Designing a minibinder for a putative lipoprotein/thioredoxin from Lentisphaera

The target is a putative lipoprotein/thioredoxin from Lentisphaera, or possibly one domain of it.

Target sequence: MKKLAFIMLLLCFCVNAKDKKVDYTKAESWKSLEKYLVNEDGRKIKGLDLSKKDYVMIYFSASWCPPCRKFTPSLVEYYNKYAEKDKFELIFYTSDRSEKASEKYMQDYKMPWPTVKFSKMKYVDLKKYGGNGIPCLVLIDKEGKVLAHSYEGKKYRGPSVALKKMDELMGR

Starting binder sequence: SREELEELLRSPEYQEIVERIRRAGNEAAYRALQRVIRDYRSGKFFGPFSPEDLIDMFRYFLKDPEAAEEYLQ

Predicted structure:
Amino acid sequence: MKKLAFIMLLLCFCVNAKDKKVDYTKAESWKSLEKYLVNEDGRKIKGLDLSKKDYVMIYFSASWCPPCRKFTPSLVEYYNKYAEKDKFELIFYTSDRSEKASEKYMQDYKMPWPTVKFSKMKYVDLKKYGGNGIPCLVLIDKEGKVLAHSYEGKKYRGPSVALKKMDELMGR
Amino acid sequence: SREELEELLRSPEYQEIVERIRRAGNEAAYRALQRVIRDYRSGKFFGPFSPEDLIDMFRYFLKDPEAAEEYLQ
């Protein structure tokens, strides 16, 4: 009886929470995201400070995905050239089924960006910002607005759409 | 598409990969290949996968048994 009343109270609070969602992509929430971000060896990244960024890209990808492997080198080149200048960070959200596979993918392709620590992915659900498949690249601004997405509904537009949008924003 | 997958499964390229897996006794690669087919049929596995990409994925698992095992987890 008392446990049922407690559960009902929690459900009432959830029902009364009008349209507000916790959004780790907003600048205010990015600091809390940092504690889950690691490099290709699963280690904390020195100097990572998302509060200094104007944009975030989320890259949904996996080592077993042929079009991902084809796209990833061009994304690494783009990031190395523009990420500091354009003030964006990129976060790899793995669809690999193990930490070992995900880390090997990052190491083999020399991915310079953070990833969500595999064991902590249950605390950081960025998957809701993805699409029905990979590769998927999503560009998000400080207010949490999605500026570009690889999917328009069910229609696949490709991961290059986010890069084209960033070029447009930067006037190049 | 489903039709593109069925054409792939009848292709000489697919059949050669399956035969190589059987000769090598590479059970991990075989199970990973079957898992890819099942995932594709059920709609869990999307993106711009051409027939060449699916063949490349099967060859990837054939060459790397550890990657095949990781995919099966």

All structures and outcomes here come from a structure prediction model, and none has been tested experimentally.

Variant 1. M57Y/Y71Q/Q73D is expected to reduce affinity relative to the starting binder, which serves as the parent. In the parent, M57 on helix 4 lies against target W64 and P66, while Y71 on helix 5 rests against target W64 and R97 and makes a backbone hydrogen bond to R97. The binder's last residue, Q73, only grazes target R97 and S98. The model cannot place the variant reliably, so its contacts are unknown. Reshaping the nonpolar cover over target W64 may be costly, but no single swap can be blamed.

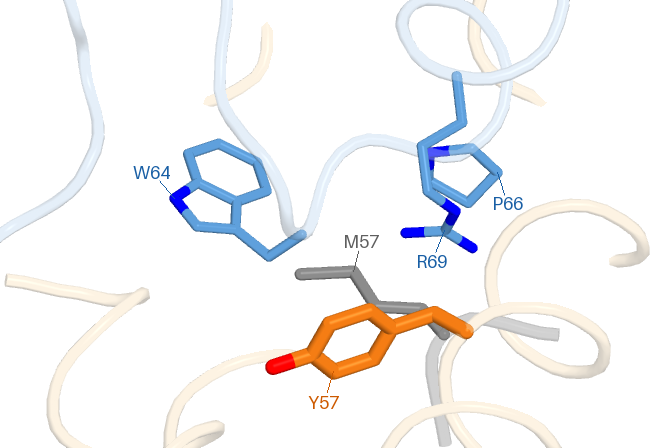
M57Y near target W64, P66 and R69, with the variant laid onto the parent's pose and the old side chain in gray, the new one in orange and target residues in blue. Each close-up shows one of several predicted models, with close polar atoms joined by dashes; only those that persist from model to model count as bonds in the text.

Variant 2. P48W/E66Y/Q73Y comes out behind in the prediction. The parent's loop residue P48 touches target Y156, and its E66, on helix 5, forms a salt bridge with target K100. Tryptophan is much bulkier than proline and frees the backbone, while tyrosine cannot supply glutamate's charge. Either swap could matter, as could the new ring at the binder's tail, but the variant's position on the target is too uncertain to tell. The parent stays.

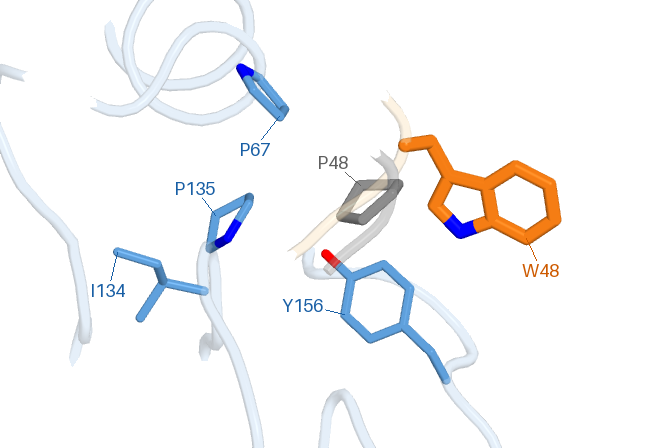
P48W with target P67, I134, P135 and Y156.

Variant 3. With Y60F/F61L/Q73F, predicted affinity falls. Y60 and F61, neighbors on the binder's helix 4, both contact target W64 in the parent. The swaps look conservative, yet one removes a hydroxyl and another trades a flat ring for a branched side chain. A poorer fit around that tryptophan is plausible, though there is no trustworthy complex to show it and the tail changes too. These swaps are dropped.

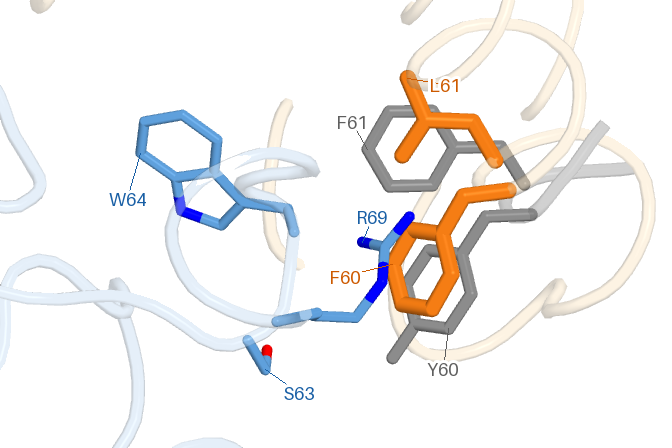
Y60F/F61L with target S63, W64 and R69.

Variant 4. F49L leaves expected affinity about the same. In the binder's loop, F49 lies across target C65, P66 and P67, whereas leucine reaches only P67. Elsewhere, binder P48 gains contact with target G133, and binder D53 loses its salt bridge to target K70. A smaller hydrophobic side chain seems adequate here, perhaps because gains and losses offset each other. With nothing to choose between them, the parent keeps F49.

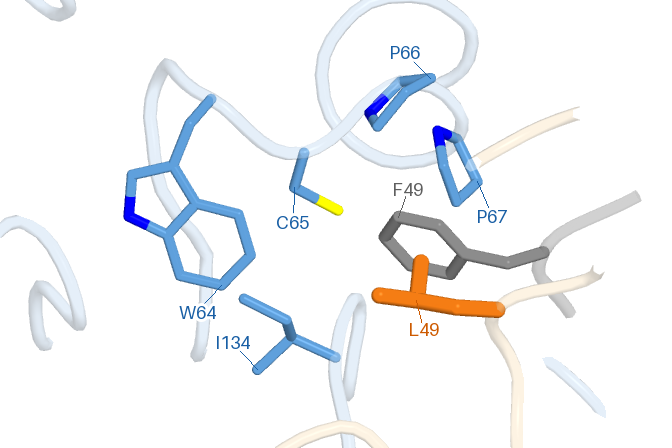
F49L with target W64, C65, P66, P67 and I134.

Variant 5. R35Y comes out roughly level with the parent in the prediction. R35, on the binder's helix 3, sits near target R97, an unfavorable pairing of positive charges. Tyrosine removes that pairing and makes only glancing contact, but binder R38 now lies close to target R97 instead. The repulsion may simply have changed hands, or it may matter little. The swap is not kept.

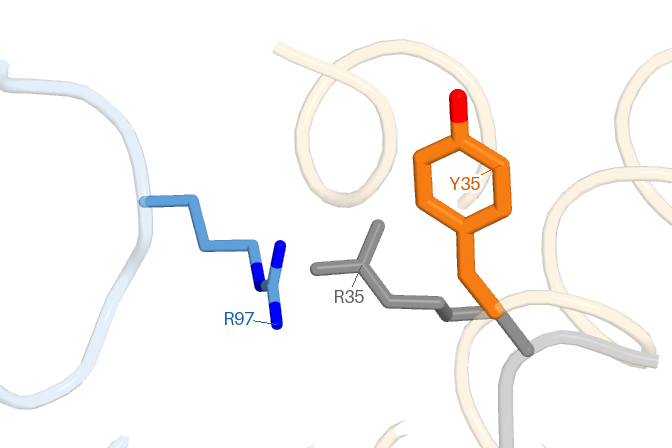
R35Y beside target R97.

Variant 6. D56G/F61I/Q73M is expected to reduce affinity. In the parent, D56 on helix 4 forms a salt bridge with target R69. Glycine removes that charge and tends to destabilize helices, while isoleucine replaces a ring that meets target W64. Methionine takes over the lightly engaged tail position. The model settles on no dependable arrangement, so these remain possible costs that cannot be separated, and the parent is unchanged.

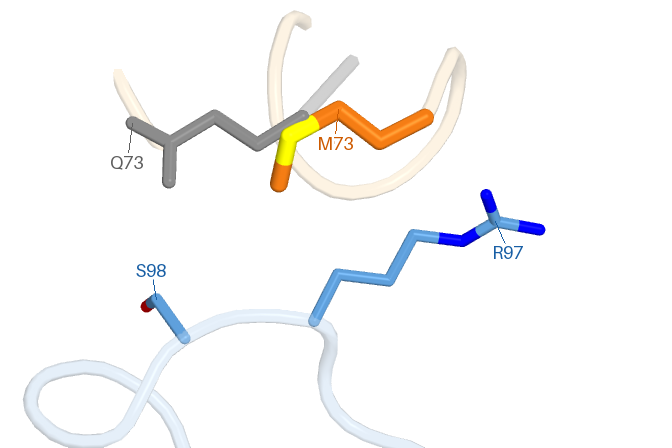
Q73M with target R97 and S98.

Variant 7. D56E/E70D/Q73R is expected to enhance affinity greatly. On helix 4, the longer E56 lies against target P66 and pairs with target K70, where D56 paired with R69. On helix 5, E70 had a hydrogen bond to target S98. The shorter D70 keeps it, adds hydrogen bonds to the backbone of target R97 and S98, and nestles against R97 and A101. Aspartate is well suited to accepting hydrogen bonds from a loop's backbone NH groups, which may outweigh its closeness to the negative target D96. At the tail, R73 rests against target R97 and S98, which glutamine hardly reached. The gain belongs to the swaps as a set, and all three are carried into the new parent.

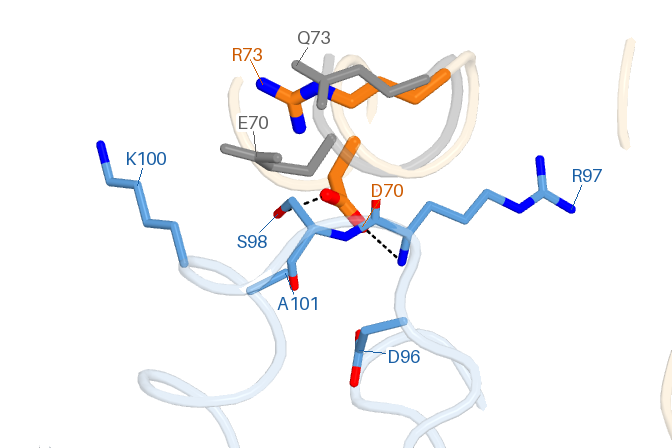
E70D/Q73R with target D96, R97, S98, K100 and A101.

Variant 8. P48T/M57F/R73Q falls far behind the new parent in the prediction. Binder T48 keeps proline's contact with target Y156, adds G133 and I134, and hydrogen bonds to the I134 backbone. F57 meets target W64 and P66, as methionine did, while Q73 largely lets go of target R97 and S98. Elsewhere, binder F45 replaces F49 against target W64, binder D39 forms a salt bridge with target R97, and binder K44 brings a like charge near that same arginine. The looser tail and altered packing may contribute, but the contacts do not readily explain so large a drop. New contacts alone are no guarantee of improvement, and the swaps are discarded.

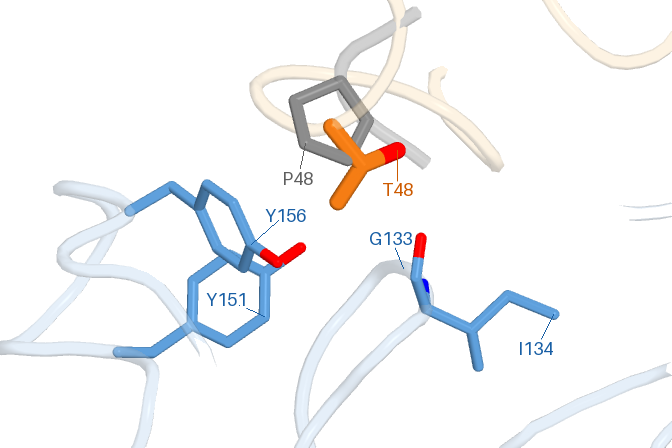
P48T with target G133, I134, Y151 and Y156.

Variant 9. F46G makes little difference to predicted affinity. In the current parent, this binder loop residue leans on target W64, whereas glycine only skims target N132, G133 and Y151. The neighboring binder F45 takes up contact with W64, which may explain why a whole ring can go at so little cost. The parent retains F46.

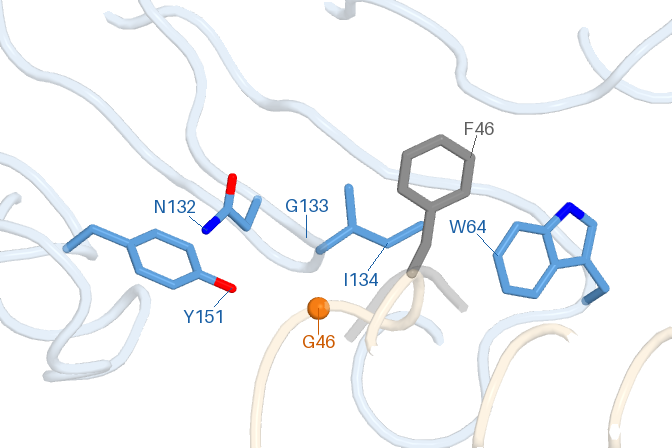
F46G with target W64, N132, G133, I134 and Y151.

Variant 10. Y71L is expected to reduce affinity sharply. Leucine preserves the binder's backbone hydrogen bond to target R97 but loses tyrosine's packing against target W64 and R97. Because this swap stands alone, it points directly to the side chain. A broad aromatic ring can probably span the tryptophan and the arginine in a way that leucine cannot. Y71 stays.

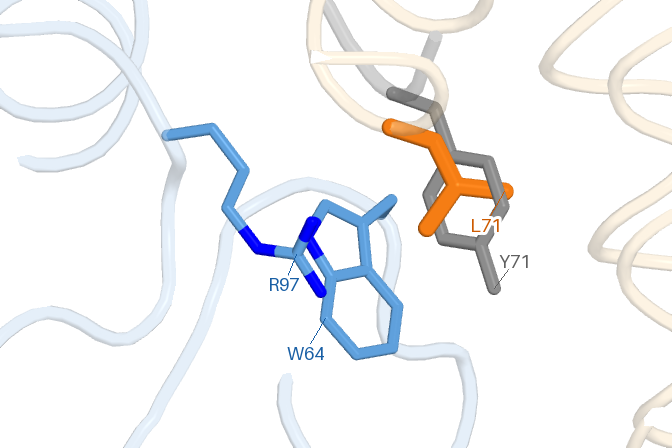
Y71L with target W64 and R97.

Variant 11. The prediction puts E56R behind the parent. Arginine still touches target P66, but reversing the charge removes the salt bridge to target K70. Binder D53 loses its own bridge to K70 as well, and a new one between binder D39 and target R97 evidently does not compensate. With target R69 and K70 both positive, this part of helix 4 appears better served by an acid, so E56 remains.

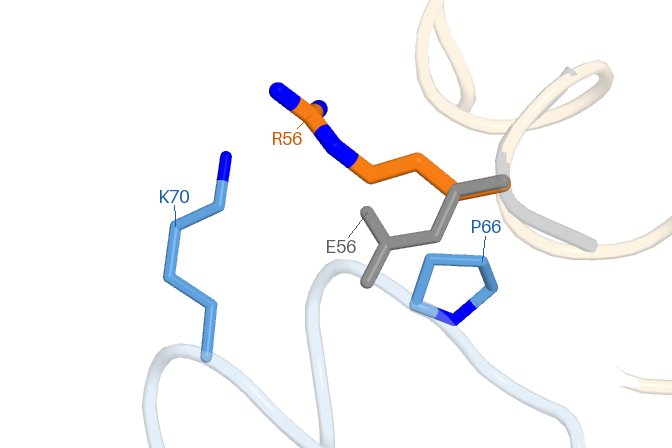
E56R with target P66 and K70.

Variant 12. R73A lowers expected affinity. The binder's terminal arginine lies along target R97 and S98, while alanine scarcely reaches R97. This isolates one of the positions changed in variant 7 and shows that its side chain contributes in the model. Since target R97 is also positive, the benefit probably comes from arginine's reach and shape more than from charge attraction. The parent keeps R73.

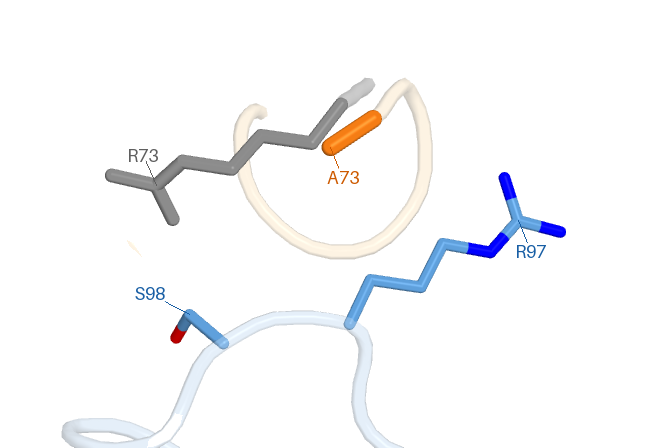
R73A with target R97 and S98.

Variant 13. R35W/Y71L/R73Y comes out far behind in the prediction. The swaps remove the binder's like charge near target R97, the ring spanning target W64 and R97, and the arginine against target R97 and S98. No reliable complex emerges, so the new contacts cannot be read. Y71L was very costly by itself and could account for the result, leaving the effects of the other swaps unknown. None is adopted.

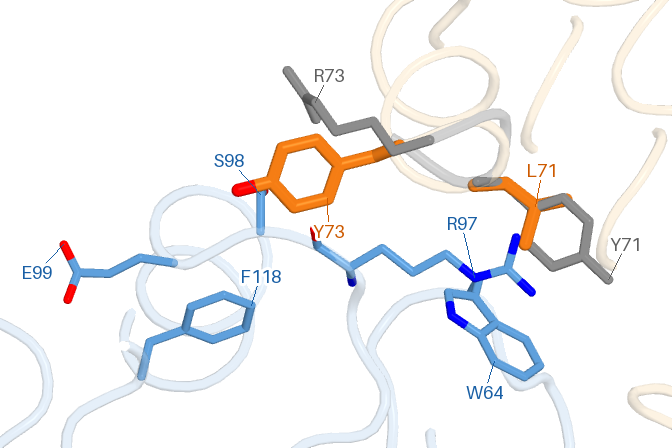
Y71L/R73Y with target W64, R97, S98, E99 and F118, the variant laid onto the parent's pose.

Variant 14. F49Y is expected to reduce affinity. In this parent, F49 contacts target W64, C65, P66 and P67. Tyrosine holds on to only P67 and gains a hydrogen bond to the backbone of target I134, while binder F45 picks up W64. Leucine also kept only P67 and was tolerated, albeit in an earlier parent, so lost packing may not be the whole story. Burying and satisfying a polar hydroxyl may carry a cost that leucine avoids. F49 is retained.

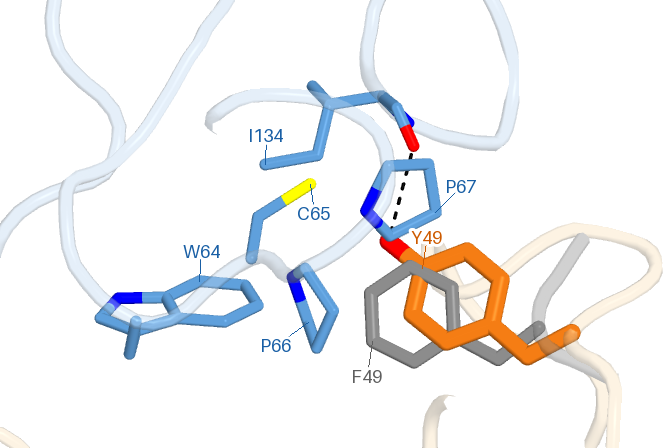
F49Y with target W64, C65, P66, P67 and I134.

Variant 15. G47P comes out ahead in the prediction. Glycine in the binder's loop only brushes target N132, G133 and I134, whereas proline sits against target Y156, taking over from binder P48. Around it, binder F45 meets target W64, and binder F46 contacts target N132 and makes a backbone hydrogen bond to target Y151. Binder F49 gives up target C65, and binder D53 gives up target P67. Proline restricts the backbone and fits well against aromatic rings, so it may hold the loop in a favorable shape. The swap is kept.

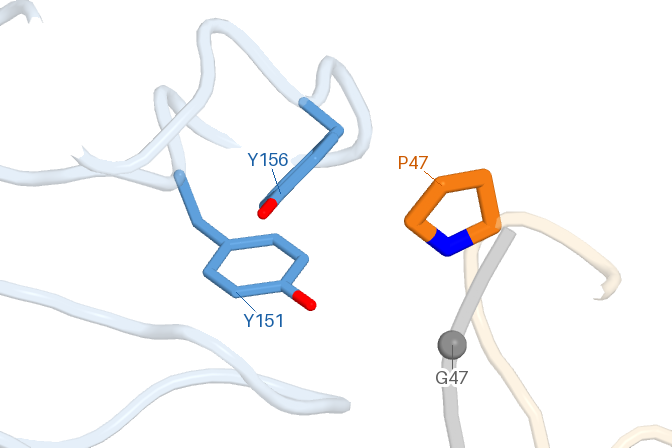
G47P with target Y151 and Y156, the old binder laid onto the new pose.

The best design overall is variant 15, which carries G47P/D56E/E70D/Q73R. Its interface is modelled with confidence, and it comes out far ahead of the starting binder in the prediction.

Final binder sequence: SREELEELLRSPEYQEIVERIRRAGNEAAYRALQRVIRDYRSGKFFPPFSPEDLIEMFRYFLKDPEAAEDYLR

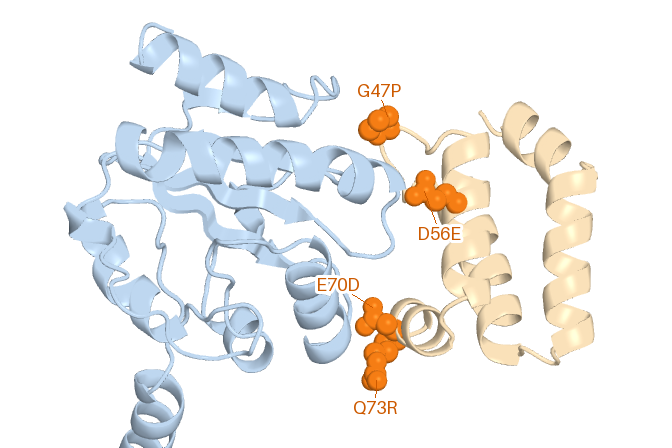
The whole final complex, with the target in pale blue, the binder in pale orange and side chains that differ from the start as orange spheres.

The predictions favor a largely nonpolar cover over target W64 and the adjoining P66 and P67, supplied by binder F45, F49, M57, Y60, F61 and Y71. Tyrosine at binder position 71 has the strongest support from a single swap. Position 49 suits a hydrophobic side chain without a hydroxyl, while 57, 60 and 61 were changed only in combinations, so their individual needs are less certain.

Around that core, the predictions favor an acid at binder position 56, which joins D53 in pairing with target K70, and proline at 47 against target Y156. At the target's R97 and S98 loop, they favor arginine at binder position 73 together with aspartate at 70, although the aspartate was never tested alone. Binder positions 35 and 46 tolerated the single swaps tried. The changes to avoid are leucine in place of the ring at 71, a positive charge at 56, a trimmed side chain at 73 and tyrosine at 49.